The surface this binder covers is a long, mostly helical face of a bAvd-like domain-containing protein from the Parcubacteria group. Greasy and aromatic side chains lie along it, interspersed with charges of both signs. Every structure and binding outcome described here is a computational prediction, not a measurement.

The target sequence: MVQLNFHNQMPLMPPPQSPVIIQKLVAIYKLWHDFLPHFSKTSRYTLGIKIDNLFIETTEFIFTASRLSRDQKLPFLQKASAKLDLLKFFMQIAWEIKSLDNKKYIILSEQLNEIGRMLGGWQKQFLK

The starting design, a 75-residue minibinder: SDELEAKLEAIIAKASKDIESYQKQIDEIEARQKAAGSSDGAEDKELYKLMVELAKVHKDLRVDVYKEVQADKAQ

This is the structural model for those sequences.
Amino acid sequence: MVQLNFHNQMPLMPPPQSPVIIQKLVAIYKLWHDFLPHFSKTSRYTLGIKIDNLFIETTEFIFTASRLSRDQKLPFLQKASAKLDLLKFFMQIAWEIKSLDNKKYIILSEQLNEIGRMLGGWQKQFLK
Amino acid sequence: SDELEAKLEAIIAKASKDIESYQKQIDEIEARQKAAGSSDGAEDKELYKLMVELAKVHKDLRVDVYKEVQADKAQ
């Protein structure tokens, strides 16, 4: 039986494109940059730097995957997903220790979850 | 601490090098587009522009942290 995916998008071939994912990550990163000054100085230099590095690493792995041939992309997409999961975890920690209030946390986490769904969709093209 | 300061200097230097590298790729793509009268490479150019934007924001954050660390030492 042929499965039709007519209500969401074109046939399976057009996954979320890397420019769209990177564009969204850069936008989220800029928003987070506006929130970081509200961290205590101690948290900013420890947790804040950790979160900042994870944004950069996630985006760099996605960029690397975009540059590689089809058969080389999956390991870097998997690394990006792992870094994104850590980013979400440390973002939650920042909320739990009150470095982010509820509103700031919800805004960031919802957008990171969307990135996760897009990245997952992209990876599906390489999982057989 | 002095070790944090050194780490920040290295991060800032790397970001500056990355910006330069990505901008060089953008310039090369633009030169090829002009010579060929085409839009070939437009998606790649947009990706490099996004990476420049990312690296600039990252650099600015670390420069701000670096200045705070230096100001604390001066007290």
């Amino acid at each position: 039986m042929v499965q039709l995916n007519f209500h969401n998008q074109m046939p399976l071939m057009p996954p979320p494109q890397s420019p769209v994912i990177i564009q969204k990550l850069v936008a989220i990163y800029k928003l987070w940059h506006d929130f970081l000054p509200h961290f205590s100085k101690t948290s900013r230099y420890t947790l804040g730097i950790k979160i900042d590095n994870l944004f950069i690493e996630t985006t760099e792995f996605i960029f690397t995957a975009s540059r590689l041939s089809r058969d080389q992309k999956l390991p870097f997409l998997q690394k990006a997903s792992a870094k994104l999961d850590l980013l979400k975890f440390f973002m939650q920690i920042a909320w739990e220790i009150k470095s982010l209030d509820n509103k700031k946390y919800i805004i960031l986490s919802e957008q990171l979850n969307e990135i996760g769904r897009m990245l997952g969709g992209w990876q599906k093209q390489f999982l057989k | 601490s002095d070790e944090l300061e050194a780490k920040l200097e290295a991060i800032i230097a790397k970001a500056s090098k990355d910006i330069e590298s990505y901008q060089k790729q953008i310039d090369e793509i633009e030169a090829r587009q002009k010579a060929a009268g085409s839009s070939d490479g437009a998606e790649d150019k947009e990706l490099y522009k996004l990476m420049v934007e990312l690296a600039k924001v990252h650099k600015d954050l670390r420069v701000d942290v670096y200045k705070e660390v230096q100001a604390d030492k001066a007290q």

The binder makes most of its contacts through its second helix, which runs from the target's Pro19 and Phe63, past Tyr29 and Asp52, to Tyr45 and Lys41. Mutations are always in the binder, and each new design is built on the best design so far.

With tyrosine in place of Met51, the first design likely loses heavily to the starting one on binding. The methionine rests against the target's Thr59, Glu60 and Phe63. The variant has no reliable docked structure, so we can only infer that a rigid ring fits this spot poorly.

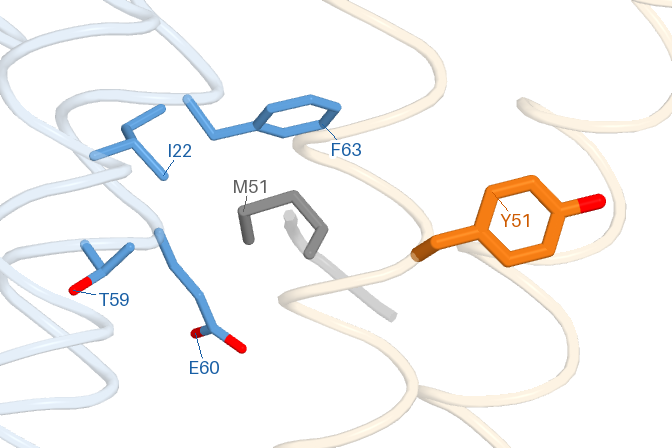
Tyrosine in place of Met51, overlaid on the earlier pose near the target's Thr59, Glu60 and Phe63, with the old side chain gray, the new one orange and target residues blue. Dashes in these pictures mark polar contacts in a single prediction; the text goes by what most predictions agree on, which may be fewer bonds.

With isoleucine in place of Met51, predicted affinity falls sharply, and again the binder finds no convincing position. Isoleucine is greasy too, but branches near the backbone. Both results suggest that methionine's slender, flexible shape matters here.

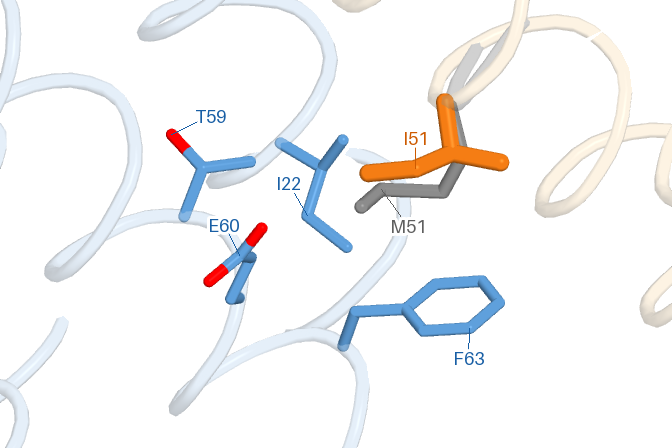
Isoleucine in place of Met51, near the target's Thr59, Glu60 and Phe63.

Histidine in place of Leu50, together with tyrosine in place of Arg62, is predicted to bind more strongly. His50 keeps the leucine's contacts with the target's Ile22 and Gln23 but leaves Pro19. Tyr62 still lies against Ile49 and Asp52, trading a salt bridge to Asp52 and a hydrogen bond to Asn53 for a hydrogen bond to Asp52. Neither mutation can be credited alone, and both carry forward.

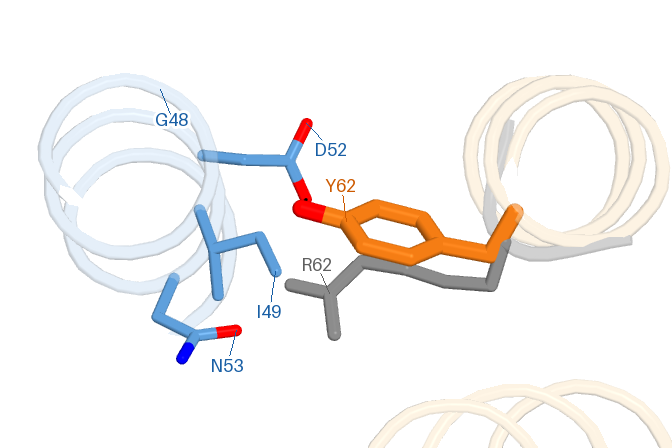
Tyrosine in place of Arg62, beside the target's Ile49, Asp52 and Asn53.

Next comes phenylalanine in place of Leu47, probably a much looser binder than the best design so far. The ring keeps the leucine's contacts with the target's Pro19, Ile22 and Phe63 and adds Ser18 and Ser66. Touching more need not mean fitting better, and the extra bulk may crowd the site.

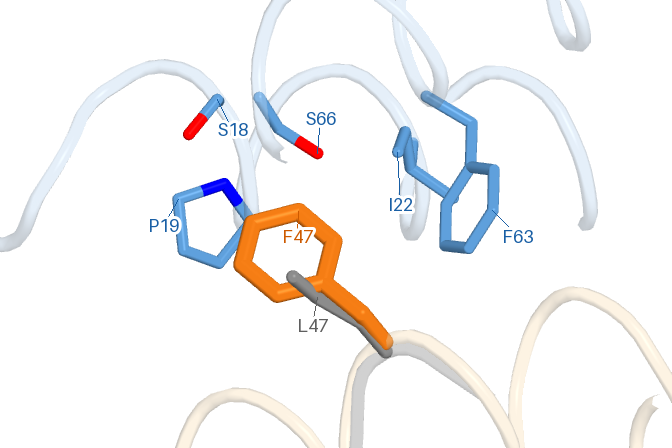
Phenylalanine in place of Leu47, among the target's Ser18, Pro19, Ile22, Phe63 and Ser66.

Phenylalanine in place of Leu54 performs far worse in the prediction. Both side chains touch the target's Val26, Tyr29, Ile56 and Thr59, so the contacts alone don't explain the drop. The ring may simply be too large for the space between them.

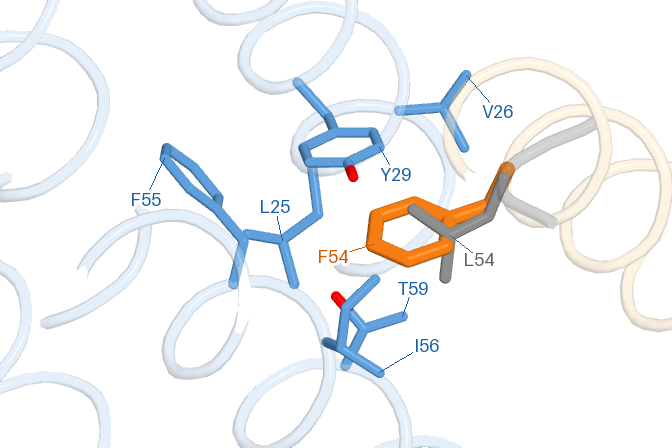
Phenylalanine in place of Leu54, among the target's Val26, Tyr29, Ile56 and Thr59.

A design with leucine in place of Glu53 and glutamate in place of Asp72 likely loses on binding. Leu53 still touches the target's Val26 but cannot form the salt bridge to Lys30, which the binder's Val57 also stops touching. Glu72 preserves the pairing with Lys41. The lost bridge is the natural suspect, though the mutations are not tested separately.

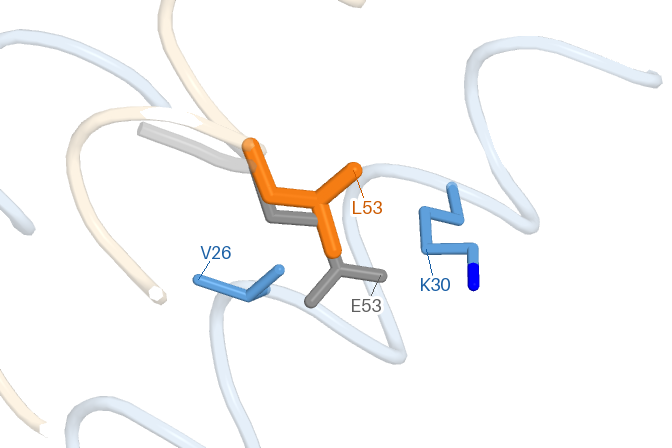
Leucine in place of Glu53, near the target's Val26 and Lys30.

With arginine in place of His58, computed affinity improves. The histidine hydrogen-bonds to the target's Tyr29 and Asp52 and leans on Tyr29 and Ile56. Arginine keeps that packing while its charged tip forms a salt bridge with Asp52 and a hydrogen bond with Asn53. These plausibly outweigh the lost Tyr29 hydrogen bond and a salt bridge lost elsewhere, between the binder's Glu68 and the target's Lys41. Arg58 stays.

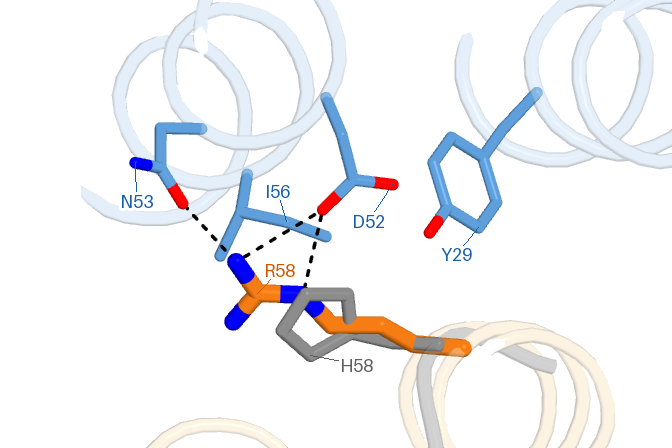
Arginine in place of His58, with the target's Tyr29, Asp52, Asn53 and Ile56.

Arginine in place of Glu68 is expected to bind much more weakly. The glutamate touches the target's Lys41, pairs with Arg44 and hydrogen-bonds to Tyr45. The variant docks differently, with Arg68 against Trp95 and Lys98 and hydrogen-bonded to the backbone of Trp95 and Glu96. The positive patch at the original site probably repels the reversed charge.

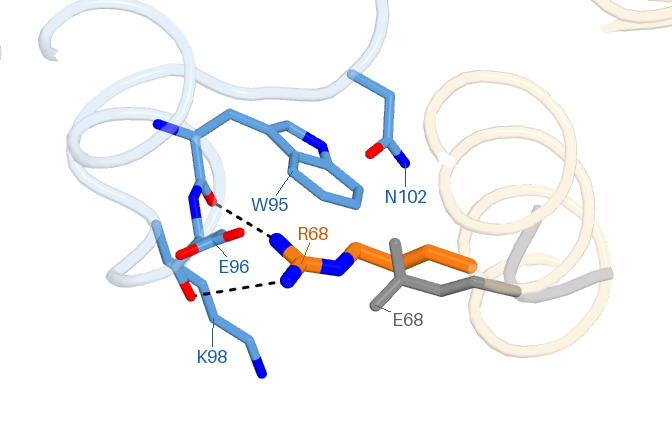
Arginine in place of Glu68, with the old binder overlaid on the new pose near the target's Trp95, Glu96 and Lys98.

Then there is leucine in place of Arg58, probably far looser than the best design so far. Leucine still meets the target's Tyr29 and Ile56, but has no polar group to offer Asp52 or Asn53. Greasy contact alone seems insufficient here.

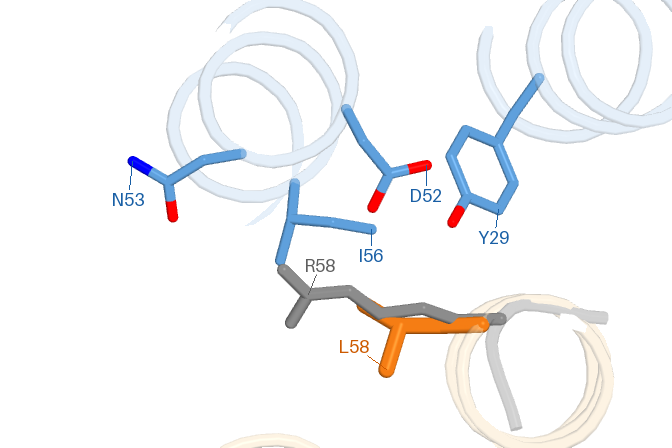
Leucine in place of Arg58, with the target's Tyr29, Asp52, Asn53 and Ile56.

Histidine in place of Leu54, combined with threonine in place of Arg58, is modelled to perform far worse, with no dependable binding arrangement. The pair puts a polar ring where leucine meets the target's Val26 and Ile56, and removes the charge that pairs with Asp52. Either could be responsible.

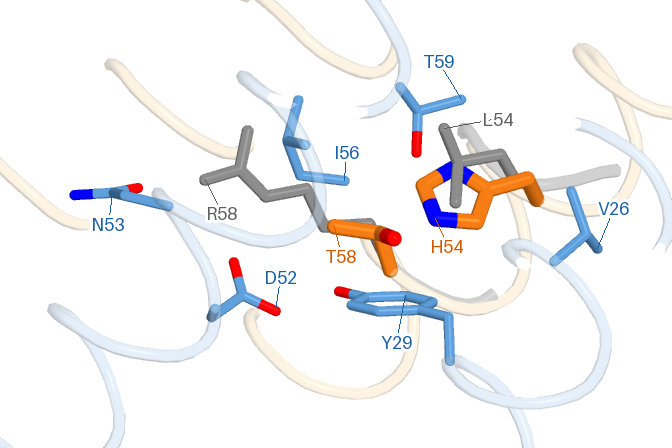
Histidine in place of Leu54 and threonine in place of Arg58, overlaid on the earlier pose near the target's Val26, Tyr29, Asp52 and Ile56.

Isoleucine in place of Arg58 likely loses on binding. Like leucine, it keeps the target's Tyr29 and Ile56 and gives up the bonds to Asp52 and Asn53. The binder's Leu54 also slips away from Val26 and Ile56, while its Leu47 picks up Ser18. Why isoleucine costs less than leucine is unclear from these contacts.

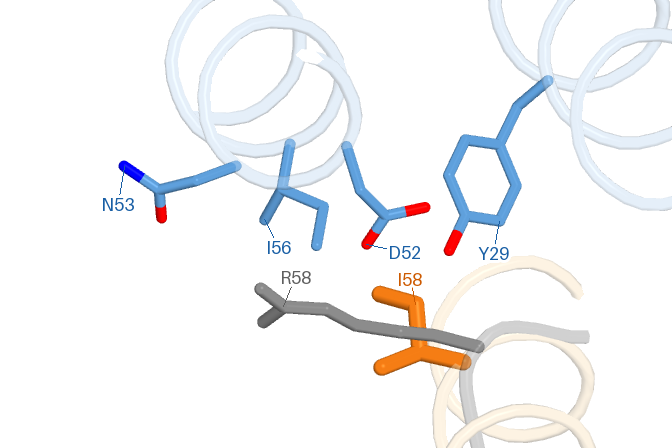
Isoleucine in place of Arg58, with the target's Tyr29, Asp52, Asn53 and Ile56.

With histidine in place of Leu61, predicted affinity rises. Old and new side chains both sit against the target's His33 and Leu36, and the binder's Tyr62 loses its hydrogen bond to Asp52. Nothing in those contacts accounts for the gain, but His61 joins the best design so far.

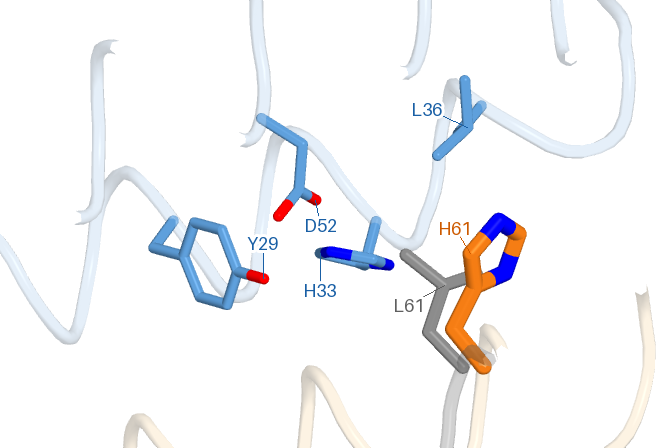
Histidine in place of Leu61, near the target's His33 and Leu36.

A design with glutamine in place of both Leu47 and Leu54 is predicted to bind much more weakly, and cannot be placed on the target with confidence. Leu47 normally covers the target's Ile22 and Phe63, and Leu54 the patch around Val26 and Ile56. Polar amides probably suit such surfaces poorly, though their separate effects are unknown.

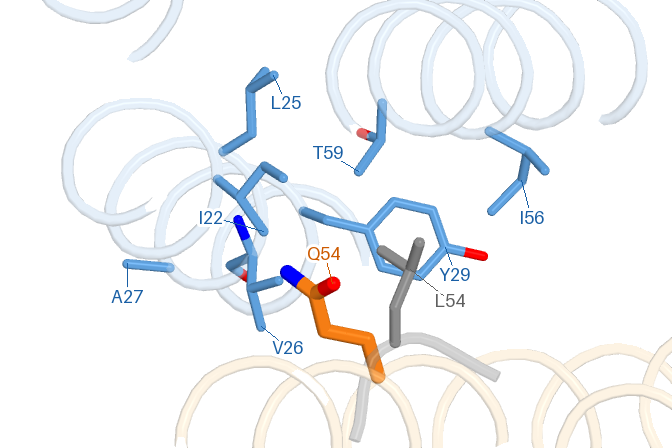
Glutamine in place of Leu54, overlaid on the earlier pose near the target's Val26, Tyr29, Ile56 and Thr59.

Next is isoleucine in place of Tyr48, probably indistinguishable from the best design so far. Either residue touches the target's Phe63, so a ring seems optional. Elsewhere, the binder's Gln25 gains a hydrogen bond to Arg67 and its Met51 touches Glu60, with no evident net benefit. Tyr48 remains.

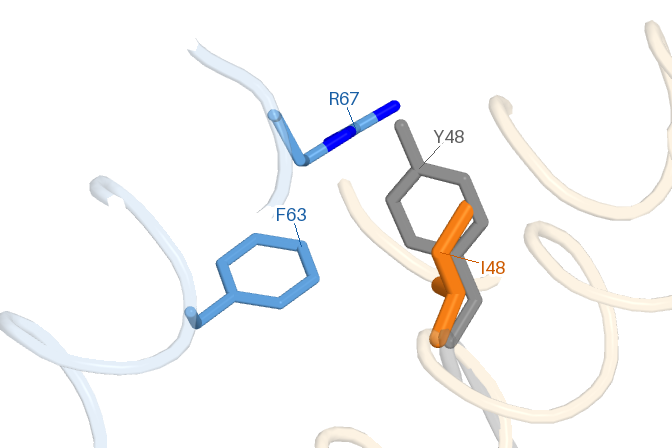
Isoleucine in place of Tyr48, near the target's Phe63 and Arg67.

Isoleucine in place of Leu54 performs about on par in the prediction. It keeps the target's Val26, Tyr29 and Thr59 but loses Ile56, while the binder's His50 gains contact with Val26. The site apparently tolerates a new shape of the same size and greasiness. The leucine is retained.

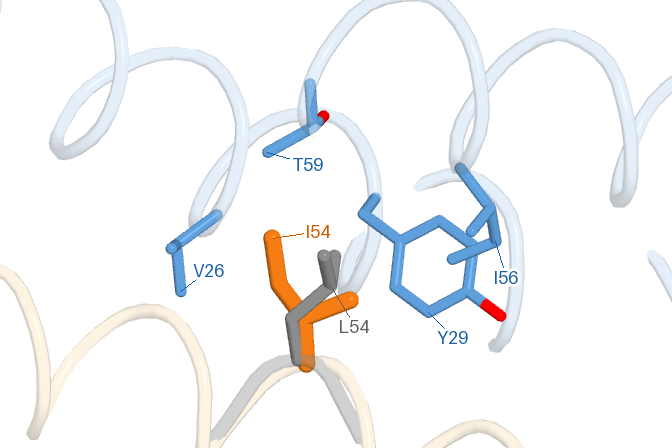
Isoleucine in place of Leu54, among the target's Val26, Tyr29, Ile56 and Thr59.

Glutamine in place of Glu43 likely ties on binding. The glutamate touches the target's Pro16 and Pro19, and glutamine only Pro19. With no salt bridge at stake, the charge seems to matter little. Glu43 stays.

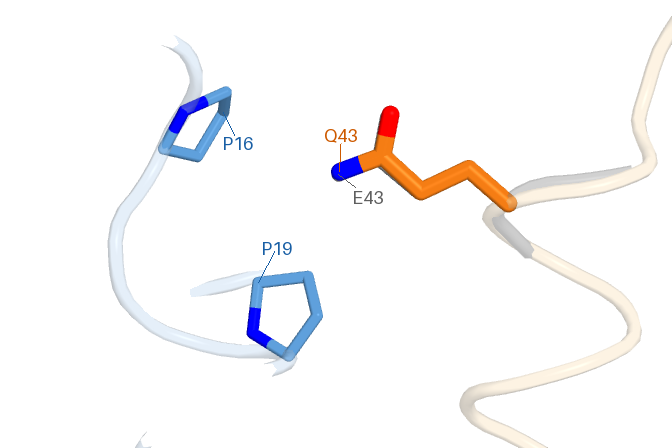
Glutamine in place of Glu43, near the target's Pro16 and Pro19.

With phenylalanine in place of Leu47 and serine in place of Leu54, computed affinity drops steeply and no trustworthy complex emerges. Phe47 is already costly alone. Serine would presumably leave a gap against the target's Val26 and Ile56, but its share cannot be isolated.

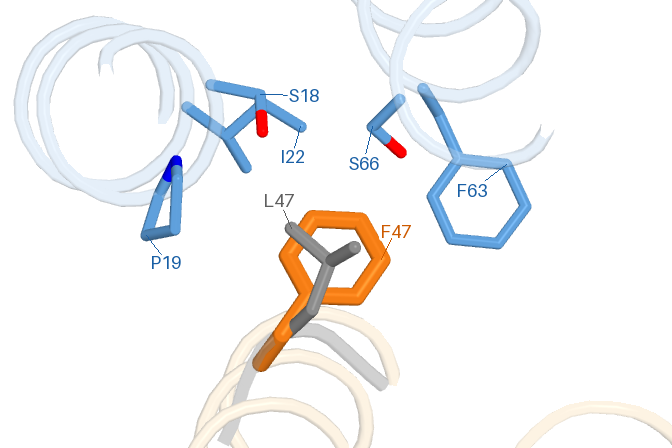
Phenylalanine in place of Leu47, overlaid on the earlier pose near the target's Pro19, Ile22 and Phe63.

The best design overall carries histidine in place of Leu50, arginine in place of His58, histidine in place of Leu61 and tyrosine in place of Arg62. It is predicted to bind far better than the starting design, with a confidently modelled interface.

Its sequence: SDELEAKLEAIIAKASKDIESYQKQIDEIEARQKAAGSSDGAEDKELYKHMVELAKVRKDHYVDVYKEVQADKAQ

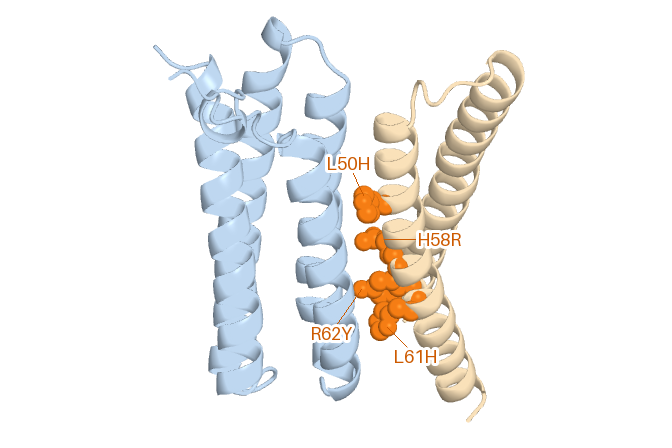
The final complex, with the target pale blue, the binder pale orange and side chains that differ from the start as orange spheres.

What does this target want from a binder? The predictions favor a snug greasy core: leucine at binder position 47 against the target's Ile22 and Phe63, methionine at 51 against Thr59 and Phe63, and leucine or isoleucine at 54 against Val26 and Tyr29. They disfavor aromatic rings at all three positions, isoleucine at 51, and every combination tried with a polar residue at 54.

Farther along the helix, they favor arginine at 58, reaching the target's Asp52 and Asn53, over a purely greasy side chain. Histidine is preferred at 61, and His50 and Tyr62 are supported as a pair. Acidic residues appear to suit the target's positive charges: keep Glu68 facing Arg44 and avoid arginine there, and, on weaker evidence, keep Glu53 facing Lys30. Positions 43 and 48 look more forgiving, each accepting the one substitution tried with little change in predicted binding.